Q: The target is a bacterial carrier domain-containing protein: MSVQGVSEIFGRVLRVRDVRAESDFFTLGGDSLLATRVLSAVARDYGVELSFDDFAAAPTPAALAERIASRR

The starting binder is an antibody Fv: VH: EVQLVQSGAEVKKPGSSVKVSCKASGGSFSDYAISWVRQAPGQGLEWMGVIDKLFDLTDYAQKFQGRVTITADESTSTAYMELSSLRSEDTAVYYCARALEPDEISLLGYWGQGTLVTVSS VL: NFMLTQPHSVSESPGKTVTISCTRSSGSIGVYWVQWYQQRPGSAPTTVIYRDDERPSGVPDRFSGSIDSSSNSASLTISGLKTEDEADYYCQSTETSSPAAVFGGGTKLTVL

This is the structural model for those sequences.
Amino acid sequence: MSVQGVSEIFGRVLRVRDVRAESDFFTLGGDSLLATRVLSAVARDYGVELSFDDFAAAPTPAALAERIASRR
Amino acid sequence: EVQLVQSGAEVKKPGSSVKVSCKASGGSFSDYAISWVRQAPGQGLEWMGVIDKLFDLTDYAQKFQGRVTITADESTSTAYMELSSLRSEDTAVYYCARALEPDEISLLGYWGQGTLVTVSS
Amino acid sequence: NFMLTQPHSVSESPGKTVTISCTRSSGSIGVYWVQWYQQRPGSAPTTVIYRDDERPSGVPDRFSGSIDSSSNSASLTISGLKTEDEADYYCQSTETSSPAAVFGGGTKLTVL
């Protein structure tokens, strides 16, 4: 499971370079519309369909990667 | 590989409309945003708007809001930009550009050849 | 809602190095990606740098990008200048809240 892969998705969606494992998507300026792009990329890259509620409960690369791993 | 081929030059009268096409090949069309950028003679690049069909997003620069319509036809892999109520200052080369990646829509990776639109009486 | 400011023109001799600056008016240049586009006369732009310092395939390694947080600017550096590098160069940046591609005013590079 790749925390780095999720960090890269965050960076592309938010258009920012420095995303760390503990960076909060919403603190970085993300919103619910941008979160849908993250969830779409997660479904494409990891084959896991998560809801917005799943994302809101796990809005960092580390937490989201753990959530992705648990659904596999 | 990825190629964007635009429709030919047009000469238009003030008050009319123009619709420029941008046909994409060499990659998946629906997964990538298409932006439109114009360049008046001797001037810089000016972003007009974007369409991203995957997320049902269409957004326009404030300057063109109400006059520009950007659409896409997935079956022909073609994006369109229509600009209405043309004025002489709309004389420019109009470019389409495709995002480099699906998730990063403001990174313009591939550019069409440009379409000269001349507005004159 | 920000602007990118570039020098109107720069010039340098073949074989030398030139740096073109791009200063952001608000927000941190180091947070949001910077792209650089080259436009030769009569041609469409092409991407020479993306994500601050990455080169697309086919772009020579004498093209490089960098960020200077202290001046809130990005730079395009071209070493070993060749006459074919004569072109207009545009920086471009963004912000998270808008899909807009914001361009600098462009810099005309003359190689003489």
């Amino acid at each position: 499971m790749s925390v780095q892969g999720v960090s890269e998705i965050f960076g592309r969606v938010l258009r920012v370079r420095d995303v760390r494992a503990e960076s909060d998507f919403f603190t970085l300026g993300g919103d619910s519309l941008l979160a849908t792009r993250v969830l779409s990329a997660v479904a494409r890259d990891y084959g896991v369909e998560l809801s917005f509620d799943d994302f809101a409960a796990a809005p960092t690369p580390a937490a989201l990667a753990e959530r992705i791993a648990s659904r596999r | 590989e990825v190629q964007l081929v635009q429709s030919g030059a047009e000469v238009k009268k003030p008050g009319s409309s123009v619709k420029v096409s941008c046909k994409a090949s060499g990659g998946s069309f629906s997964d990538y945003a298409i932006s439109w950028v114009r360049q008046a003679p001797g001037q810089g690049l000016e972003w007009m708007g974007v369409i991203d069909k995957l997320f049902d997003l269409t957004d326009y620069a404030q300057k063109f809001q109400g006059r520009v319509t950007i659409t896409a036809d997935e079956s022909t892999s073609t994006a369109y930009m229509e600009l209405s109520s043309l004025r002489s200052e709309d004389t420019a080369v109009y470019y389409c550009a495709r995002a480099l990646e699906p998730d990063e829509i403001s990174l313009l990776g591939y550019w069409g050849q440009g379409t000269l639109v001349t507005v004159s009486s | 809602n920000f602007m990118l400011t570039q020098p109107h023109s720069v010039s340098e001799s073949p074989g030398k190095t030139v740096t073109i600056s791009c200063t952001r008016s608000s927000g941190s240049i180091g947070v949001y990606w910077v792209q650089w586009y080259q436009q030769r006369p009569g041609s469409a732009p092409t991407t020479v740098i993306y994500r601050d310092d990455e080169r697309p395939s086919g772009v020579p390694d004498r093209f490089s990008g960098s960020i200077d947080s202290s001046s809130n600017s990005a730079s395009l550096t071209i070493s070993g200048l060749k006459t074919e590098d004569e072109a207009d160069y545009y920086c471009q940046s963004t912000e998270t809240s808008s899909p807009a591609a914001v361009f600098g005013g462009g810099t005309k590079l003359t190689v003489l």

Where do they meet?

A: At an arginine-rich site, with target R12, R37 and R44 on helices and R15, V16 and R17 in a loop. The heavy chain meets the helical arginines, largely through acidic side chains, while the light chain holds the loop with packing and backbone hydrogen bonds. All structures and outcomes here are computed, not measured.

Binder residues are marked heavy or light and numbered sequentially along each chain. Each step mutates the reference, meaning the best design so far.

Q: Heavy D103, in CDR-H3, forms salt bridges with target R12 and R44. How does heavy D103Q compare with the reference in affinity?

A: It is predicted to fall short. Glutamine lies against target V13 and A41 and hydrogen-bonds to R44, but both salt bridges go. A negative charge probably suits this spot between two arginines.

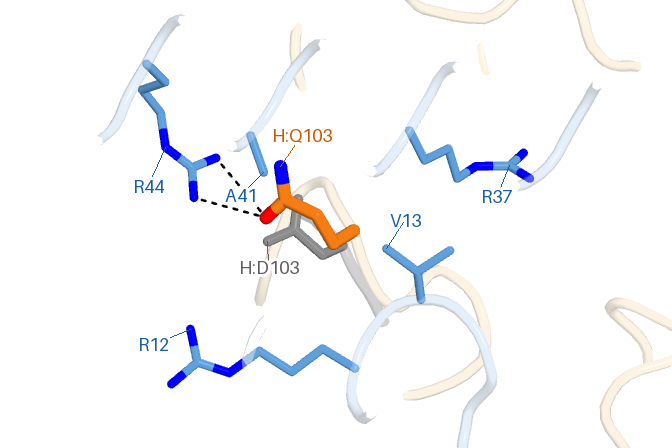
Heavy D103Q near target R12, V13, A41 and R44, with the old side chain gray, the new one orange and target residues blue. The close-ups each come from a single predicted structure, whose polar contacts are dashed; only those that persist from model to model count as bonds in the text.

Q: In CDR-L3, light T96 touches target L14 and G29 and hydrogen-bonds to L14 and R15, while light P99 grazes R15. Would light T96S+P99S make the binder better?

A: Probably not; it looks worse. Light S96 keeps the L14 and G29 contacts but loses its backbone bond to R15, and light S99 stays peripheral. Losing threonine's branch or proline's rigidity could loosen the loop.

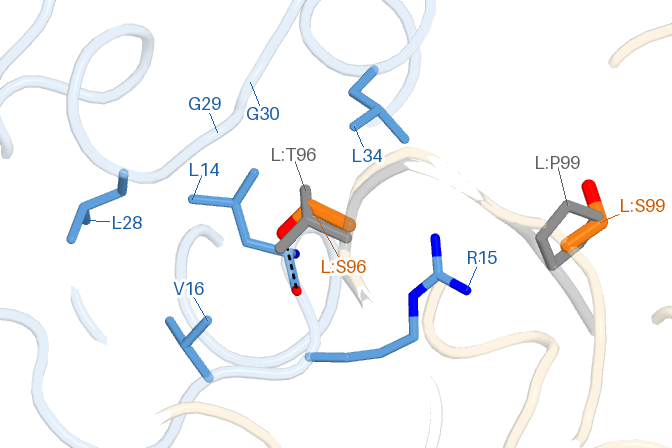
Light T96S+P99S with target L14, R15 and G29.

Q: Heavy D103 pairs with target R12 and R44, and heavy I105 rests on R37. How would binding shift with heavy D103M+I105N?

A: It would likely weaken. Methionine contacts target I9 and R12 without pairing charges, and asparagine only brushes R15. Heavy D52 also loses its salt bridge to R37. The lost charge pairs probably matter, though neither mutation can be blamed alone.

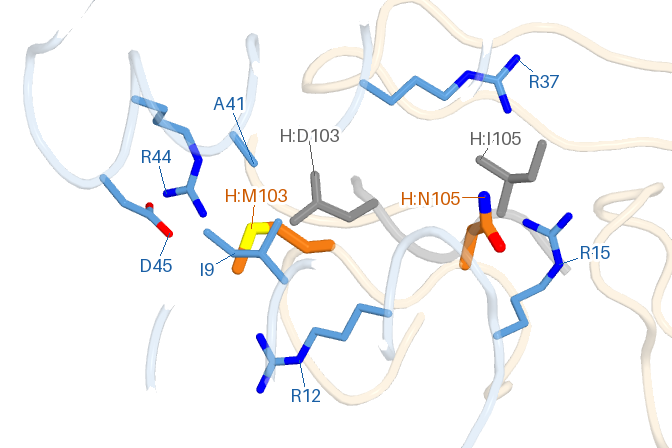
Heavy D103M+I105N with target I9, R12, R15, R37 and R44.

Q: Light T96 sits against target L14 and G29. What does light T96Y mean for engagement?

A: Probably far weaker engagement. The tyrosine cannot be placed reliably, so its contacts are unknown. Its ring may be too large for a position so close to the target's backbone.

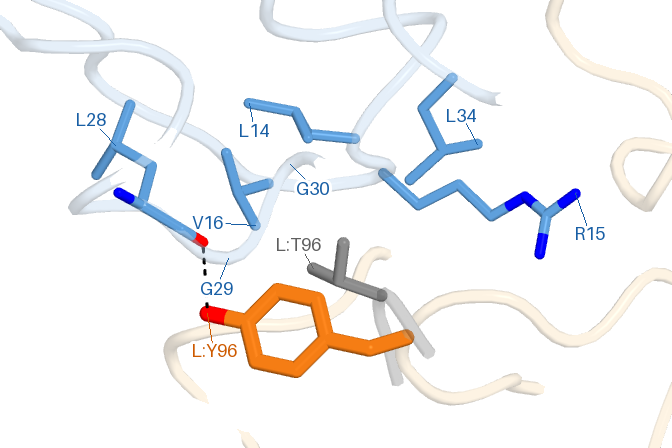
Light T96Y with target L14, R15 and G29.

Q: Light W33, a framework residue, lies along target R15, V16 and R17. Does light W33Y improve complementarity?

A: No, predicted binding is about the same. Tyrosine covers the same residues and adds a hydrogen bond to the V16 backbone, so either aromatic ring seems to serve. The reference keeps tryptophan.

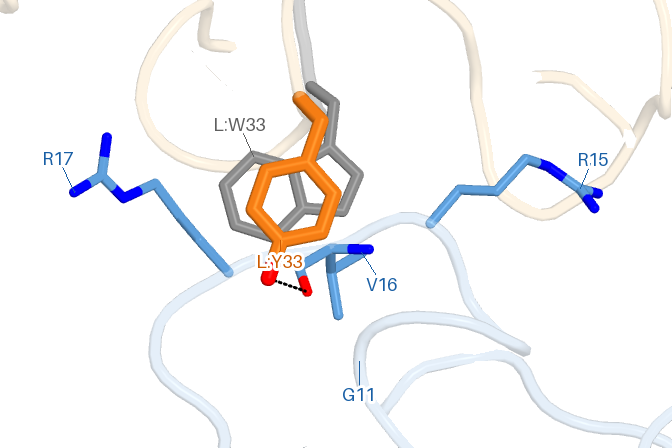
Light W33Y with target G11, R15, V16 and R17.

Q: Light D52, in CDR-L2, makes a salt bridge with target R17. Could light D52Q weaken the interaction?

A: Unlikely; it should stay similar. Glutamine still touches R17, and light G30 and W33 gain hydrogen bonds to the target, although heavy E101 loses its bridge to R12. The gains may offset the losses, and the mutation is not kept.

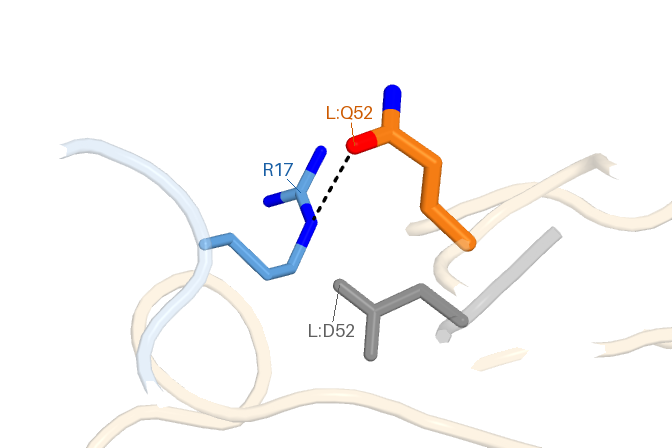
Light D52Q beside target R17.

Q: Heavy D52, in CDR-H2, pairs with target R37. How does heavy D52F measure up to the reference?

A: Its predicted affinity is lower. The ring hardly reaches R37, apparently giving up a salt bridge for very little packing.

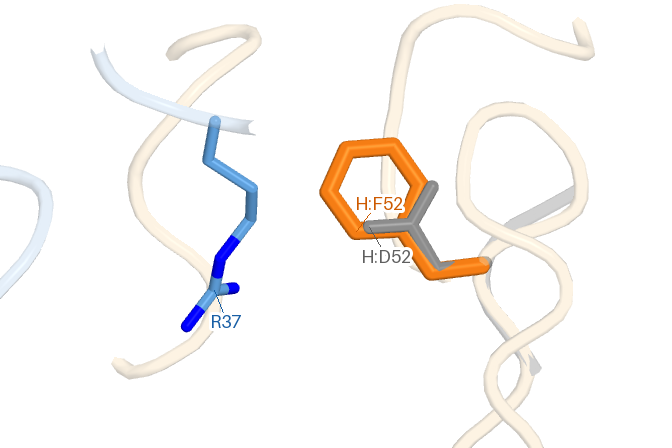
Heavy D52F beside target R37.

Q: Light P99 has only a glancing contact with target R15. Would light P99R make a better binder?

A: Probably not; it looks unchanged and is not kept. Arginine merely skims target R15 and L33, while a few contacts come and go elsewhere. The position seems peripheral enough to tolerate a positive charge.

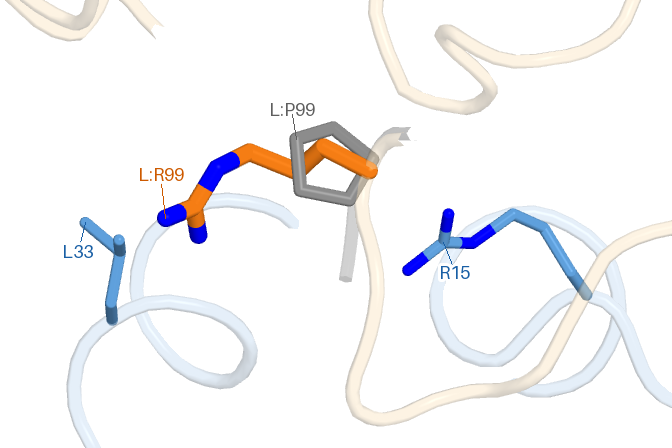
Light P99R with target R15 and L33.

Q: Heavy I105 leans on target R37. How would binding respond to heavy I105R?

A: It would likely weaken. The new arginine still meets R37 but brings its charge close to both R37 and R15, and heavy E101 loses its bridge to R12. Repulsion is a plausible cause.

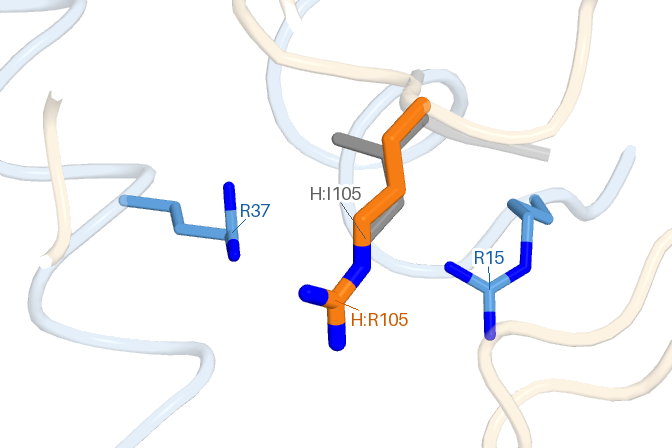
Heavy I105R with target R15 and R37.

Q: Heavy F55, in CDR-H2, covers target R37 and S40. What is the consequence of heavy F55T?

A: Probably weaker engagement. Threonine keeps R37 but no longer reaches S40, suggesting that the broad ring helps by spanning a turn of the helix.

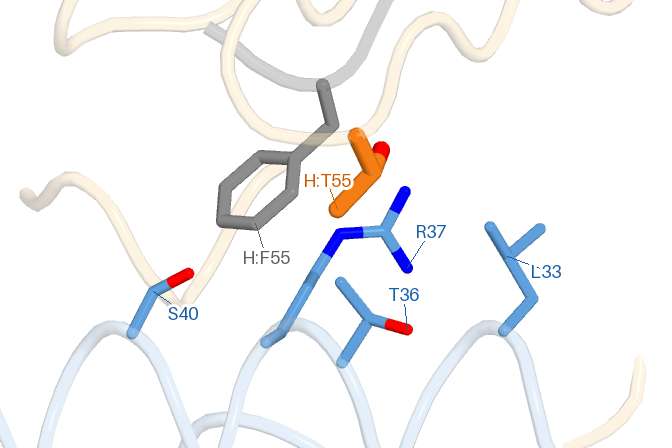
Heavy F55T with target L33, T36, R37 and S40.

Q: Light S98 hydrogen-bonds to target R15 through its backbone. Does light S98I improve the fit?

A: No, modelled binding worsens. The bond survives, so the contacts offer no clear explanation. A branched, oily side chain may suit this loop less well.

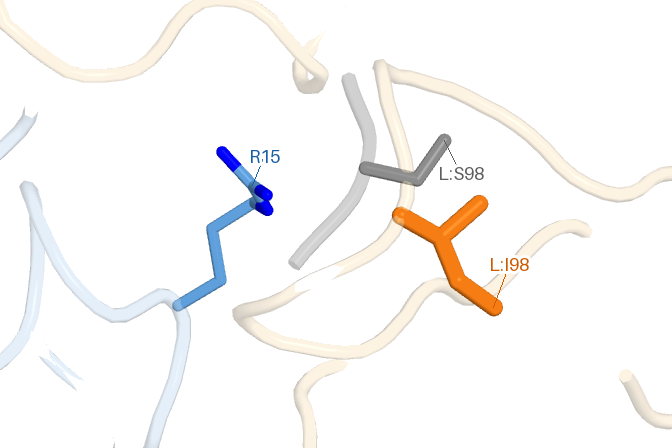
Light S98I beside target R15.

Q: Light T94, also in CDR-L3, presses against target R15. Could light T94S weaken the interaction?

A: Unlikely; it should strengthen it, and this becomes the reference. Serine makes little contact with R15, while light G30 gains a backbone hydrogen bond to R17. The smaller residue may let the loops settle, but that bond also appears in poorer variants and cannot be the whole reason.

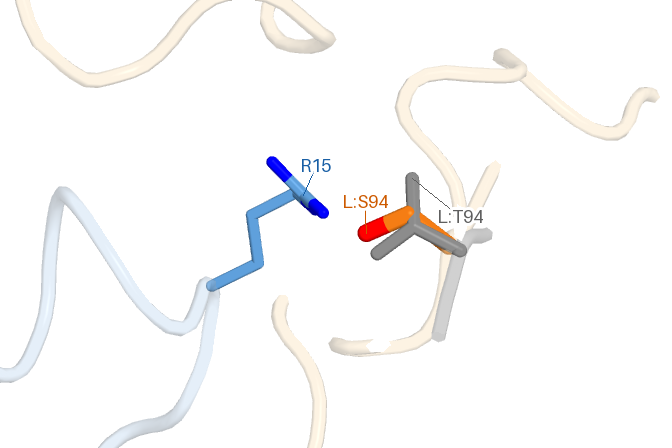
Light T94S beside target R15.

Q: Light S94 now grazes target R15, and light T96 hydrogen-bonds to the L14 backbone. How does light S94T+T96V compare with the reference?

A: It is predicted to fall far short. Light T94 leans on R15 again, and the light G30 bond disappears. Valine preserves the packing against L14 and G29 but has no hydroxyl to bond with L14. That loss probably adds to the cost of undoing the previous gain.

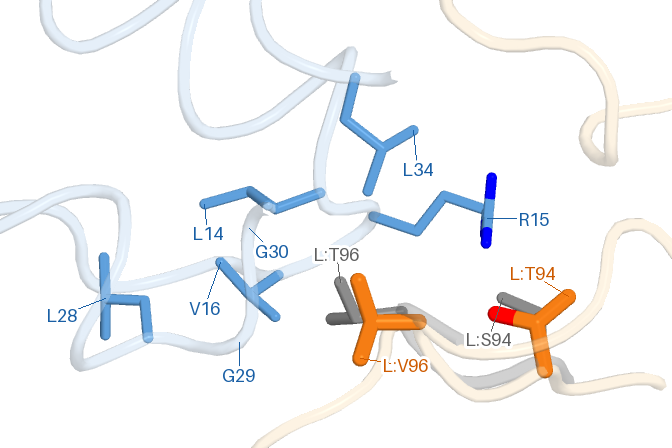
Light S94T+T96V with target L14, R15 and G29.

Q: Light E95 bonds to target R15 through its backbone. Would light E95D be an improvement?

A: Probably not; it looks worse. Aspartate retains both the charge and the bond, so the contacts leave this result unexplained.

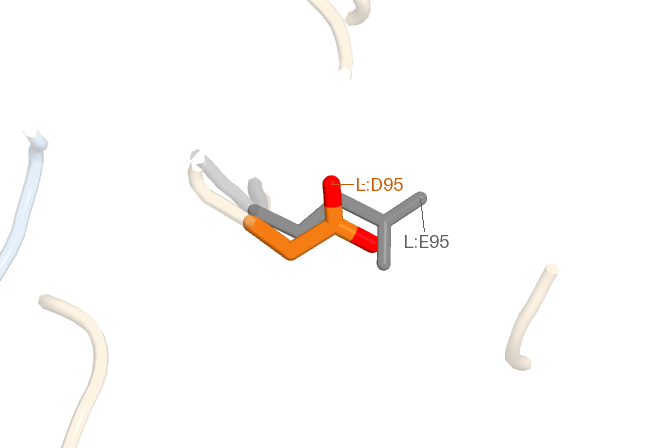
Light E95D, with no target residue near enough to be drawn.

Q: Heavy E101 forms a salt bridge with target R12, and light W33 lines R15, V16 and R17. How would binding shift with heavy E101D + light W33Y?

A: It would probably strengthen, and both mutations enter the reference. Each residue keeps its contacts, and light R51 now touches target R12 despite their like charges. Light W33Y alone was neutral earlier, which hints at the shorter acid or the combination, but heavy E101D has not been isolated.

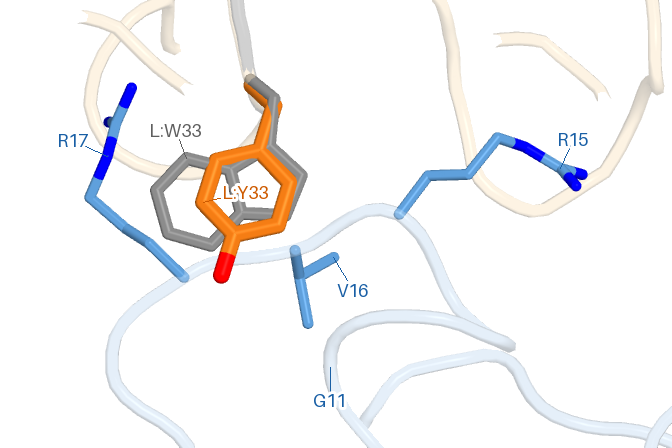
The light W33Y mutation with target G11, R15, V16 and R17.

Q: Light S94 skims target R15, and light T96 nestles against L14 and G29. What would light S94T+T96S do to engagement?

A: Probably weaken it. Light T94 regains its R15 contact, while light S96 keeps both hydrogen bonds and G29 but loses its packing against L14. The missing methyl group may matter, though reversing light T94S could account for the decline.

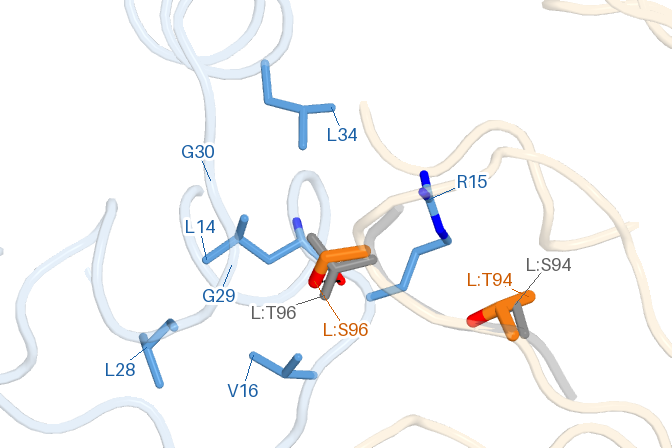
Light S94T+T96S with target L14, R15 and G29.

Q: Heavy L107, in CDR-H3, has no consistent contact with the target. Does heavy L107V improve the interface?

A: Yes, predicted binding improves, and the mutation is kept. Valine makes no lasting contact either, while light V31 and R51 stop packing against target V16 and R12, respectively. The contacts give no clear reason; an indirect effect on loop shape is possible.

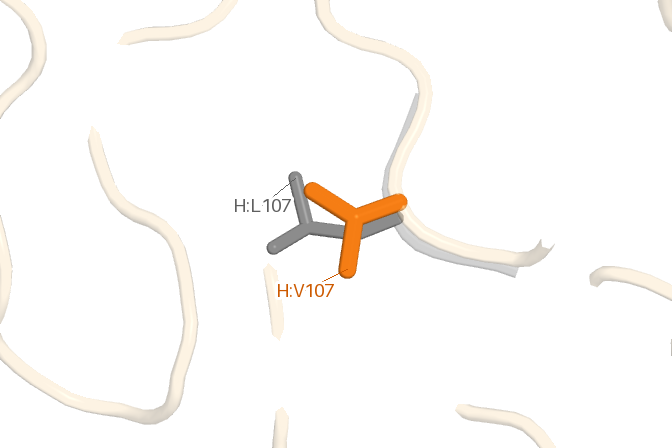
Heavy L107V, with no target residue near enough to be drawn.

Q: Which design is best overall?

A: The one carrying heavy E101D+L107V and light W33Y+T94S. It is predicted to bind far better than the start, with a confidently modelled interface. Its sequence is: VH: EVQLVQSGAEVKKPGSSVKVSCKASGGSFSDYAISWVRQAPGQGLEWMGVIDKLFDLTDYAQKFQGRVTITADESTSTAYMELSSLRSEDTAVYYCARALDPDEISVLGYWGQGTLVTVSS VL: NFMLTQPHSVSESPGKTVTISCTRSSGSIGVYYVQWYQQRPGSAPTTVIYRDDERPSGVPDRFSGSIDSSSNSASLTISGLKTEDEADYYCQSSETSSPAAVFGGGTKLTVL

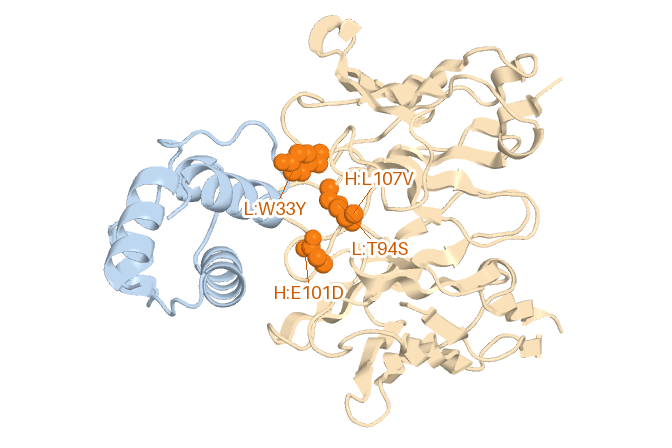
The whole final complex, with the target pale blue, the binder pale orange and side chains that differ from the start as orange spheres.

Q: What does this target want from a binder?

A: On the helices, the predictions favor acids facing arginines: heavy D103 between target R12 and R44, and heavy D52 at R37. They also favor hydrophobic cover for R37 from heavy F55 and I105.

Along the target loop, they favor an aromatic ring at light 33 and backbone hydrogen bonds from CDR-L1 to R17 and from CDR-L3 to R15. Threonine looks best at light 96, probably because it combines compact packing with a hydroxyl for the L14 backbone. Nearby, serine is preferred at light 94 and 98, and glutamate at light 95. The shorter heavy D101 and V107 belong to the best design, though neither makes a steady target contact there.

The predictions tolerate glutamine at light 52 and arginine at light 99. They argue against removing the charge at heavy 52 or 103, putting a positive charge at heavy 105, shrinking heavy F55, or placing a bulky ring or a side chain without a hydroxyl at light 96.